# Designing a minibinder for a cupin surface

How can a small helical protein cover a surface that mixes greasy side chains with histidines, charges and exposed backbone? Burying nonpolar groups is generally rewarding, but a polar group stripped of water needs a new partner. The strands and loops of this site, on a quercetin dioxygenase-like cupin family protein from Alphaproteobacteria, make both demands.

Target sequence: MALAHAKPGEVIGLRDEQVGATRTAALVKTSSFEAVRLGVQAGREIPWHHVPKELTLFCISGDVVLRLETREIQLRAGDWVFLEGGARHALSAHVDSTLLLTIML

Starting binder, 91 residues: NEEDKYESQFVVIFILVFPDYPAANYKELADEIADFLEEKMEERIPNLDKKKQKKDLEEIKELLKEYIETGDDKIFDKMQKLYAKIVKENQ

Predicted structure:
């Protein structure tokens, strides 16, 4: 089931009680960026990868580890981080987690 | 540049594919994950001509399976570039 992309100015609720825990959905893709509500169940991960341009991650709920080549960082609800283009990273969830991912195109 | 745009689009597909499978089972499920990758590519590339792209679609699936086995950065790079090629050829 594909959700309709957000329209400009449309308010999208991202809290778990508004969308459902751990559910992944593409929110919008423009000429400049793509935004994804990313759900990662406990014990699941996104393997190592990189993107050519910047990305941001905001942890809406849960607890994830973001692995970089040089260190690991923990993201909990309310935490935000961005990565430069080309930075290799992997993400794993210790508990069911929800994040907002924005990838620059 | 335009190549960066398509390479980023591949990463979104990659991010969408892996969370549906338990990480402990990636190697065991490599064939299924590769088939799911192709399915997601079909959904996101309008007018994808599977007959025209047969060789490249098989290649990107084989690269994904090799990436699952090795974790080799160069294989991930090859997948990004091949995806960009497929998109450009179906515009």
């Amino acid at each position: 089931m594909a959700l309709a992309h957000a329209k400009p100015g449309e308010v999208i609720g991202l809290r778990d009680e508004q969308v459902g825990a751990t559910r992944t959905a593409a929110l919008v893709k423009t000429s400049s960026f793509e935004a994804v509500r990313l759900g990662v169940q406990a014990g699941r991960e996104i393997p190592w990868h990189h993107v050519p341009k910047e990305l941001t991650l905001f942890c809406i709920s849960g607890d994830v580890v973001l692995r970089l080549e040089t260190r690991e960082i923990q993201l909990r609800a309310g935490d935000w981080v961005f990565l430069e283009g080309g930075a290799r990273h992997a993400l794993s969830a210790h508990v069911d987690s929800t994040l907002l991912l924005t990838i620059m195109l | 540049n335009e190549e960066d745009k398509y390479e980023s689009q591949f990463v979104v597909i990659f991010i969408l594919v892996f969370p549906d499978y338990p990480a402990a089972n990636y190697k065991e499920l490599a064939d299924e994950i590769a088939d799911f990758l192709e399915e997601k590519m079909e959904e996101r590339i309008p007018n994808l001509d599977k007959k025209k792209q047969k060789k490249d679609l098989e290649e990107i699936k084989e690269l994904l399976k090799e990436y699952i086995e090795t974790g080799d950065d160069k294989i991930f790079d090859k997948m990004q570039k091949l995806y960009a090629k497929i998109v450009k050829e179906n515009q």

Every structure and every effect on binding described here comes from computation, not experiment. Each trial alters the parent sequence, the best design up to that point, and substitutions always refer to the binder.

## Trial 1: Y21G, Y26A, R44W

Problem: What happens when two tyrosines shrink and a helix 2 arginine becomes tryptophan?

Solution: Predicted affinity is lower, so the parent sequence stays. Binder Y26 had touched target E45 and P47 and hydrogen-bonded to the E45 backbone, while Y21 made only glancing contact. Binder R44 had paired with target E34, despite lying near positive K29. The variant cannot be placed reliably, and no single loss can be blamed.

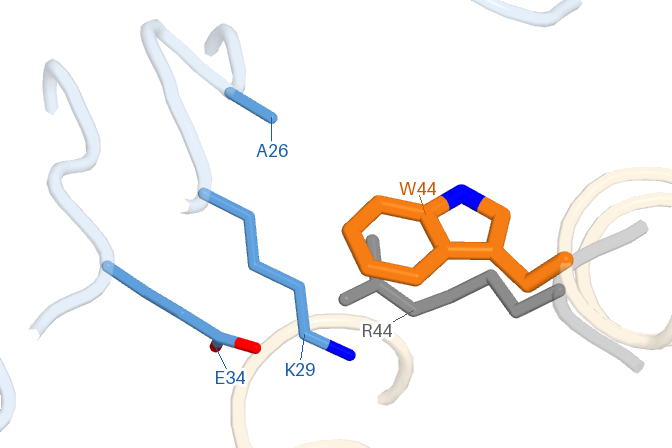
Binder R44W, with the old side chain gray, the new one orange, and target A26, K29 and E34 blue. Here and below, any dashes link polar atoms that lie close in one sampled model; the description keeps to bonds found in a majority of the models.

## Trial 2: F18D

Problem: Can aspartate replace this helix 1 phenylalanine?

Solution: F18D is predicted to weaken binding and is dropped. The ring had rested on target P47, and without it the binding geometry is uncertain. Aromatic faces suit proline rings, which a small, charged carboxylate probably cannot cover.

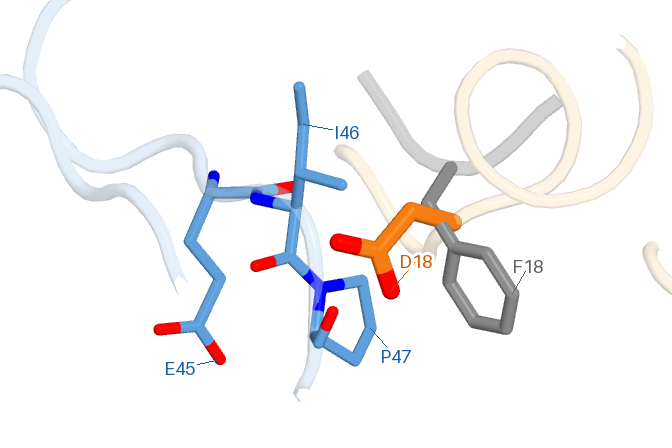
F18D, overlaid on the earlier pose, beside target E45, I46 and P47.

## Trial 3: S8T, Y26L, F76L

Problem: How do threonine in helix 1 and leucines in helices 2 and 4 fare?

Solution: The calculation disfavors the set, which is discarded. Binder S8 had grazed the target around V51 and I103, Y26 lay against E45 and P47, and F76 against H49 and H50. Leucine may replace flat rings poorly, though no dependable model of the complex shows this.

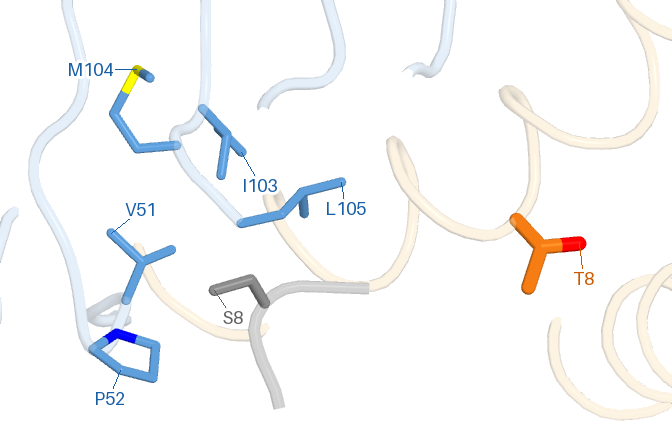
S8T, overlaid on the earlier pose, near target V51, P52 and I103 to L105.

## Trial 4: F14Y

Problem: What does one added hydroxyl do in helix 1?

Solution: F14Y is predicted to impair binding severely and is rejected. Binder F14 had nestled against target P47 and H49, whereas the variant finds no convincing placement. The hydroxyl plausibly lacks either room or a hydrogen-bond partner.

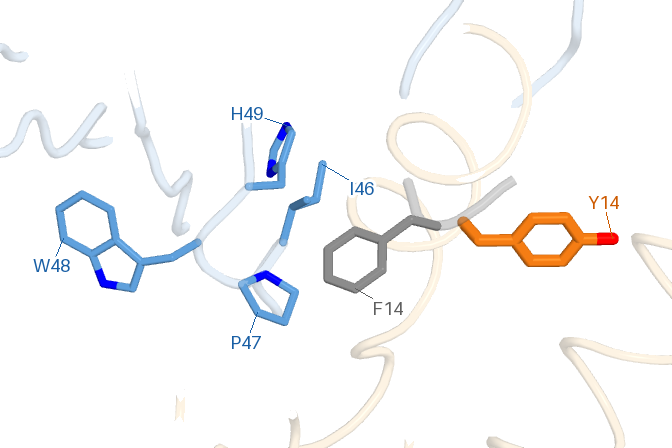
F14Y, overlaid on the earlier pose, beside target I46 to H49.

## Trial 5: D20E, D73M

Problem: What if aspartates in helices 1 and 4 become glutamate and methionine?

Solution: Predicted affinity is much higher, and both substitutions are kept. Binder M73 gives up aspartate's salt bridge to target R88 but lies across W48, H49, H50 and R88. Binder E20 adds a backbone hydrogen bond to target R44. Methionine's flexible, nonpolar chain probably suits this ring-rich loop, although the two contributions are not separated.

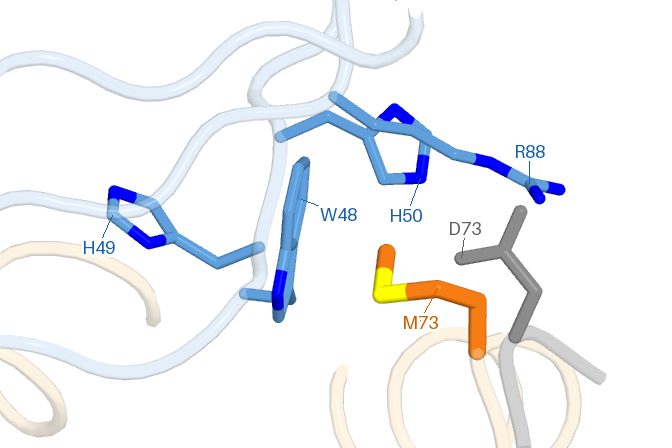
D73M with target W48, H49, H50 and R88.

## Trial 6: A23K, R44M, Y67A

Problem: How does a loop lysine combine with methionine in helix 2 and alanine in helix 3?

Solution: This variant is predicted to bind worse and is set aside. Binder K23 gains a salt bridge to target E45 and a backbone hydrogen bond with G43. However, A67 loses tyrosine's contact with target P47 and its bond to the W48 backbone, which may outweigh those gains. Binder position 44 has little contact either way.

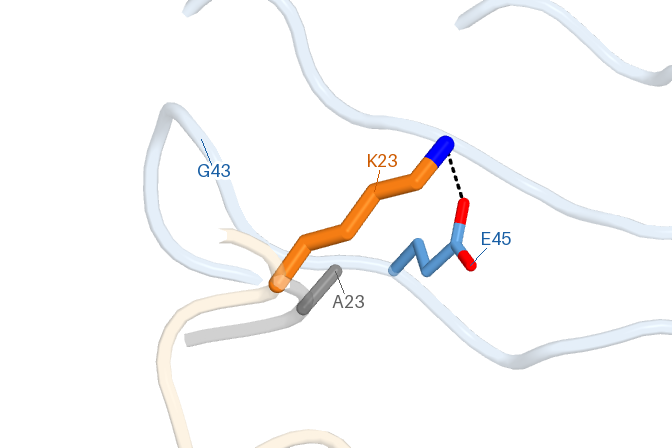
A23K with target G43 and E45.

## Trial 7: Y6E, V12L, F76K

Problem: What follows from charging two aromatic positions and enlarging a valine?

Solution: The combination is strongly disfavored by the calculation and goes no further. Binder Y6 had contacted target H5 and K29, V12 met E34 and V36, and F76 covered H49 and H50. Charged chains may be poor substitutes for those rings, but the variant's placement is too uncertain to tell.

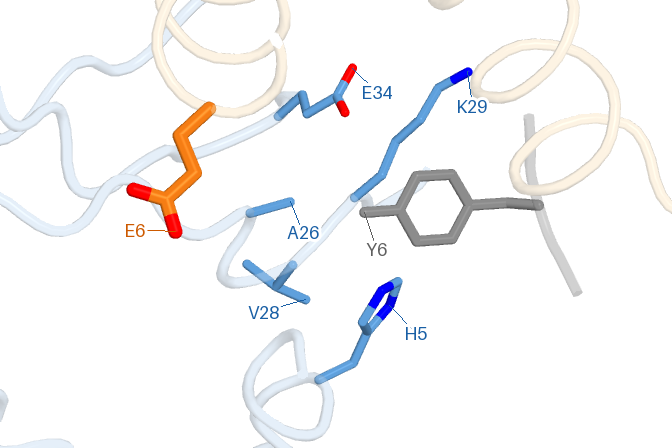
Y6E, overlaid on the earlier pose, near target H5, K29 and E34.

## Trial 8: E3W, F18L, D77H

Problem: How do tryptophan and leucine in helix 1 work with histidine in helix 4?

Solution: They are predicted to weaken binding, leaving the parent sequence unchanged. Binder L18 still meets target P47, and W3 makes no lasting contact. H77 loses aspartate's hydrogen bond to target H50, and binder F76 also slips off that histidine. A looser hold on H50 is one likely cause.

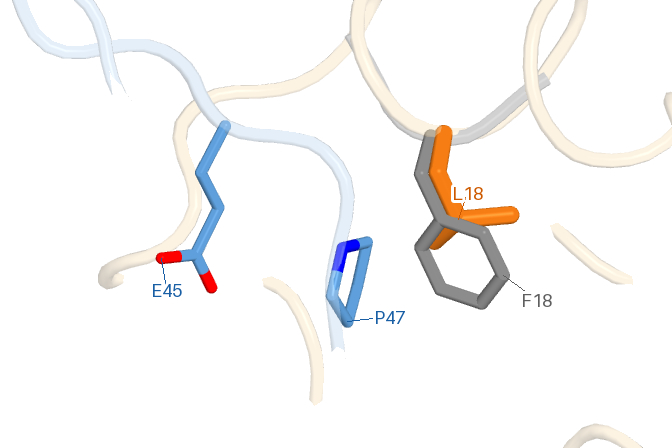
F18L with target E45 and P47.

## Trial 9: L64F

Problem: Does a bulkier hydrophobic residue in helix 3 matter?

Solution: L64F lowers predicted affinity and is not kept. Neither side chain touches the target consistently. Binder Q9 gains contact with target K29, while E20 loses its bond to target R44. The effect seems indirect, perhaps arising from shifted helix packing.

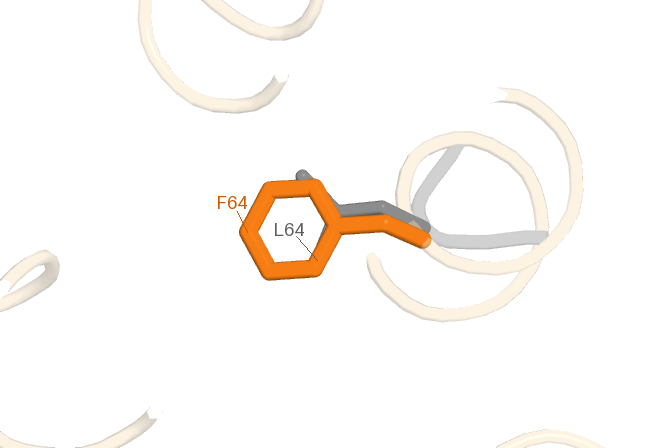
L64F, with no target residue close enough to draw.

## Trial 10: V11T, M73D, F76L

Problem: What if aspartate returns to position 73, alongside threonine at 11 and leucine at 76?

Solution: The calculation disfavors this variant, so the parent sequence stands. Binder D73 recovers the salt bridge to target R88 but abandons W48, H49 and H50, and L76 also loses H50. Binder T11 preserves valine's contacts with target H49 and V51. Reduced coverage by helix 4 is the likelier cost.

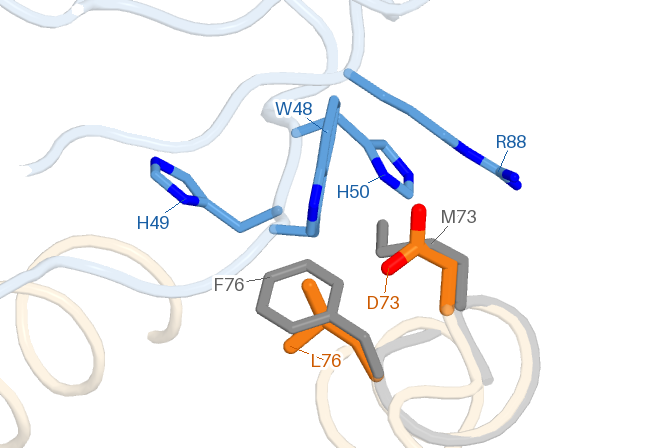
M73D and F76L with target W48, H49, H50 and R88.

## Trial 11: E3S, F14Y, Q80W

Problem: How does tyrosine at 14 fare with serine at 3 and tryptophan at 80?

Solution: Predicted affinity is far lower, and all three are discarded. No reliable complex emerges. Binder F14 had contacted target I46, P47 and H49, whereas E3 had no stable partner and Q80 only brushed H50 and P52. Given trial 4, F14Y alone could explain the result.

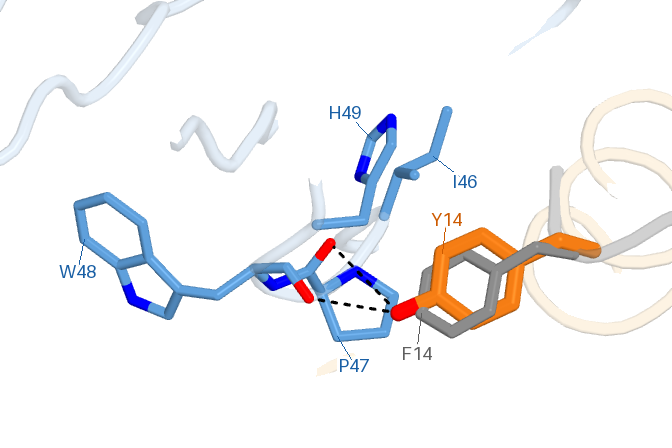
F14Y with target I46, P47, W48 and H49.

## Trial 12: E7M

Problem: What does exchanging glutamate for methionine do in helix 1?

Solution: E7M is predicted to strengthen binding and joins the parent sequence. It trades a salt bridge and a backbone hydrogen bond with target K29 for contact with P52. Exposed ion pairs compete with water, so covering the nonpolar proline may be worth more.

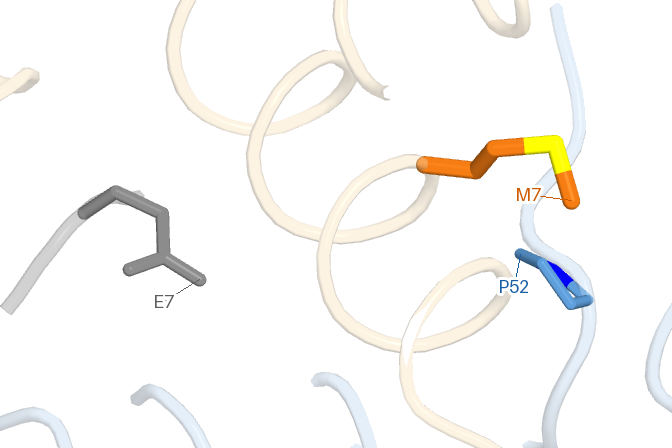
E7M beside target P52, with the old binder overlaid on the new pose.

## Trial 13: Q9E, V11T, Y21F

Problem: What if helix 1 gains a charge and a hydroxyl while the following loop loses a hydroxyl?

Solution: The design is predicted to bind better, and all three carry forward. Binder E9 turns a simple contact with target K29 into a salt bridge. T11, shaped like valine, stays against target H49 and V51 and adds a hydrogen bond to the H50 backbone. Binder F21 remains peripheral, so the two polar gains are the plausible explanation.

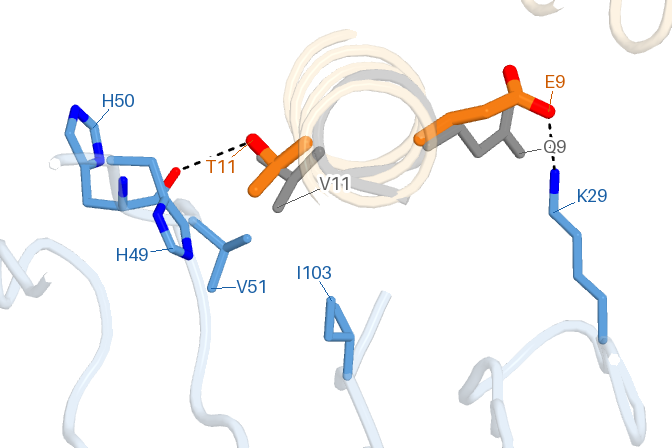
V11T and Q9E with target K29, H49, H50, V51 and I103.

## Trial 14: V12I, E20L

Problem: Does more hydrocarbon along helix 1 make a difference?

Solution: Predicted affinity is essentially unchanged, and the parent sequence stays. Binder I12 reaches target I103 as well as E34, while binder A23 loses a backbone bond with target G43. L20 keeps the hydrogen bond to target R44, as a backbone interaction can with many side chains.

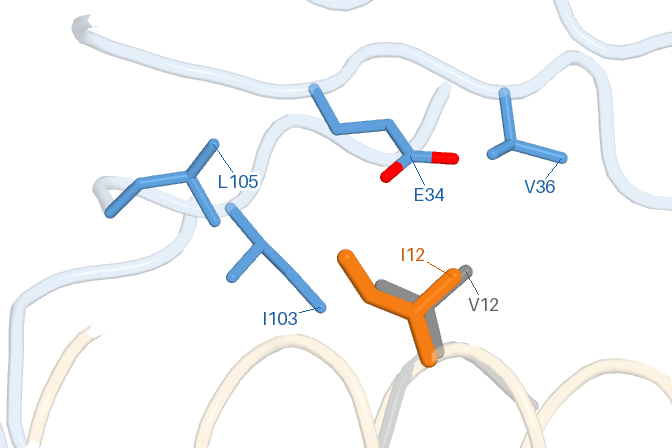
V12I with target E34, V36, I103 and L105.

## Trial 15: D4E, A24S, I75V

Problem: What comes of three conservative substitutions spread across the binder?

Solution: The calculation has no clear preference, so none is adopted. Binder E4 touches target P52 just as aspartate did, and positions 24 and 75 lack persistent target contacts. Binder A23 again loses its bond with target G43, at no evident net cost.

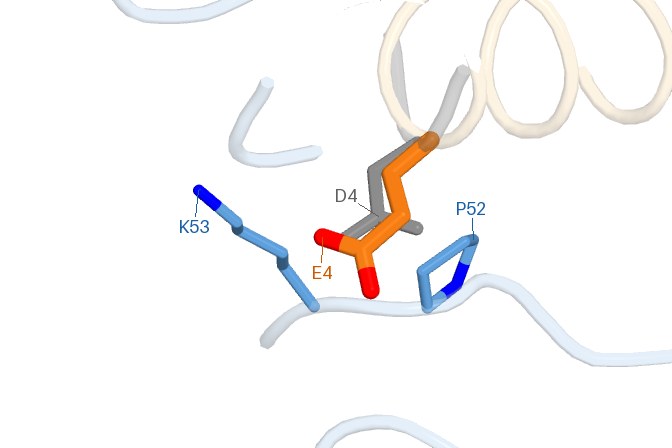
D4E with target P52 and K53.

## Trial 16: T11D, A23Y

Problem: How do aspartate in helix 1 and tyrosine in the following loop fare?

Solution: The pair is predicted to weaken binding greatly and is rejected. Binder T11 had fitted against target H49 and V51 and bonded to the H50 backbone, while A23 adjoined G43 and E45. A buried charge or a crowded loop could be responsible, but there is no trustworthy structure to distinguish them.

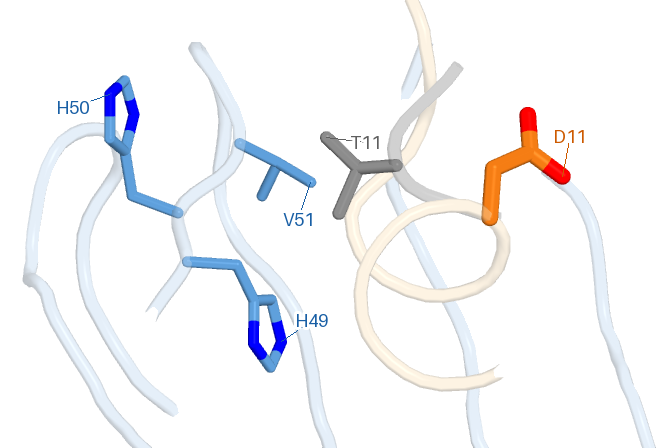
T11D, overlaid on the earlier pose, beside target H49, H50 and V51.

## Trial 17: D4G, I15L, L16F, F21V

Problem: What happens when three hydrophobic residues change shape and glycine enters helix 1?

Solution: Together they are predicted to impair binding, and none is retained. Binder L15 keeps target I46, H49 and L101 but loses L38, and G4 nearly loses P52. F16 shifts from target M1 to T24, A25 and A26, while binder V21 stays marginal. Poorer packing and glycine's tendency to loosen helices may both contribute.

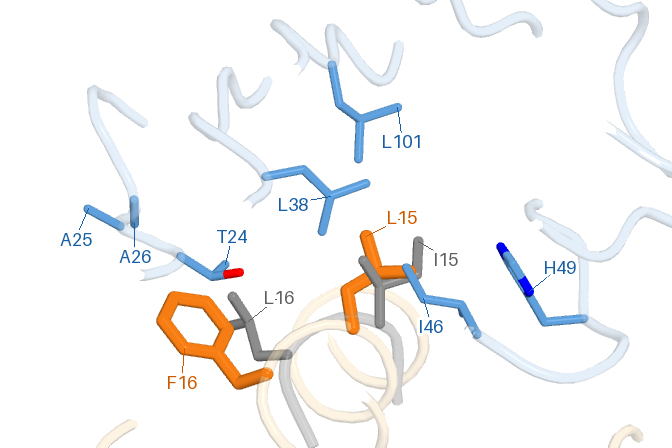
I15L and L16F with target T24 to A26, L38, I46, H49 and L101.

## Trial 18: E9D, V12N

Problem: How does helix 1 respond to a shorter acid and an asparagine?

Solution: Predicted affinity falls sharply, so the parent sequence remains. Binder D9 still pairs with target K29 but sits near negatively charged E34. N12 hydrogen-bonds to E34 in place of valine's packing, and binder I15 loses target L38. Repulsion and lost nonpolar contact probably outweigh the added hydrogen bonding.

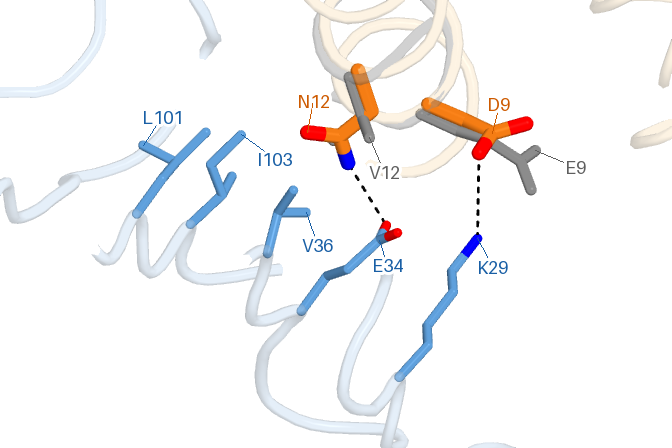
V12N and E9D with target K29, E34, V36, L101 and I103.

## Trial 19: D4E, S8A, L16A, Y26F

Problem: What do a longer acid and two alanines in helix 1 do alongside phenylalanine in helix 2?

Solution: The set is favored by the calculation and is kept. Binder F26 retains target P47 without tyrosine's bond to the E45 backbone. E4 still meets target P52, A8 makes only light contact, and A16 leaves M1. Elsewhere, binder K5 bonds to the target S31 backbone and P19 reaches V40, although I15 loses L38. These mixed changes offer no clear explanation, though alanine may help by stabilizing the helix.

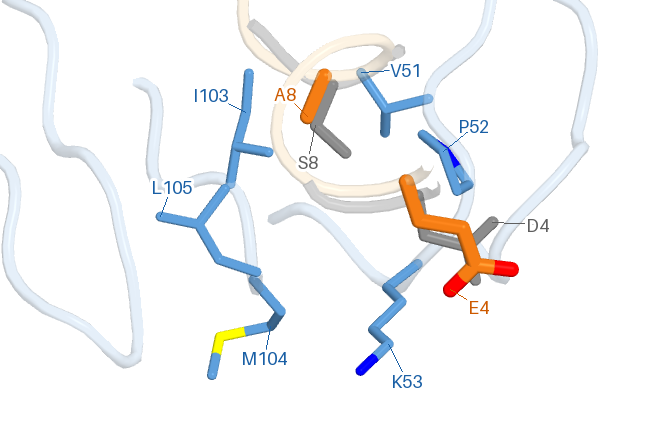
S8A and D4E with target V51 to K53 and I103 to L105.

## The resulting design

The best design comes from trial 19 and is predicted to bind far better than the start, with a confidently modelled interface. It carries D4E, E7M, S8A, Q9E, V11T, L16A, D20E, Y21F, Y26F and D73M.

Final sequence: NEEEKYMAEFTVIFIAVFPEFPAANFKELADEIADFLEEKMEERIPNLDKKKQKKDLEEIKELLKEYIETGDMKIFDKMQKLYAKIVKENQ

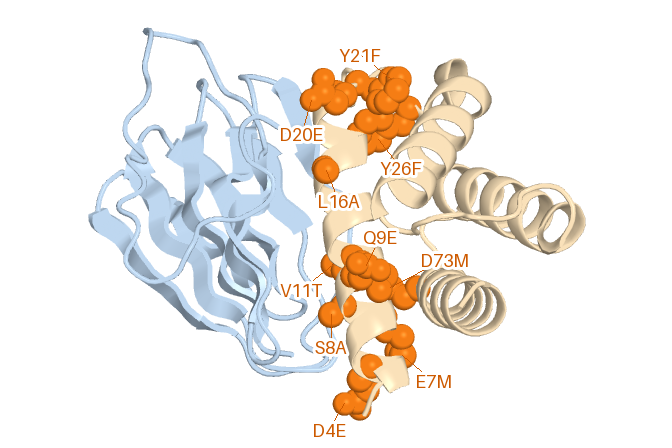
The final complex, with the target pale blue, the binder pale orange and side chains that differ from the start as orange spheres.

## What does this target want from a binder?

The predictions favor nonpolar coverage of the target stretch from I46 to P52. Single substitutions give the clearest evidence, supporting binder M7 against target P52, F14 against I46, P47 and H49, and F18 against P47. Combined substitutions suggest keeping binder I15 near target L101, aromatic rings at binder positions 26 and 67 around P47, and M73 and F76 over the histidine-bearing loop.

Favored designs also place polar groups precisely: binder E9 pairs with target K29, T11 bonds to the H50 backbone, and D77 bonds to H50.

The calculations argue against tyrosine at binder position 14, aspartate at 18 and phenylalanine at 64. More tentatively, because these came with other substitutions, they discourage aspartate at 9, 11 or 73, asparagine at 12 and loss of the ring at 76. An extra salt bridge or hydrogen bond does not reliably raise predicted affinity when packing is lost along the way.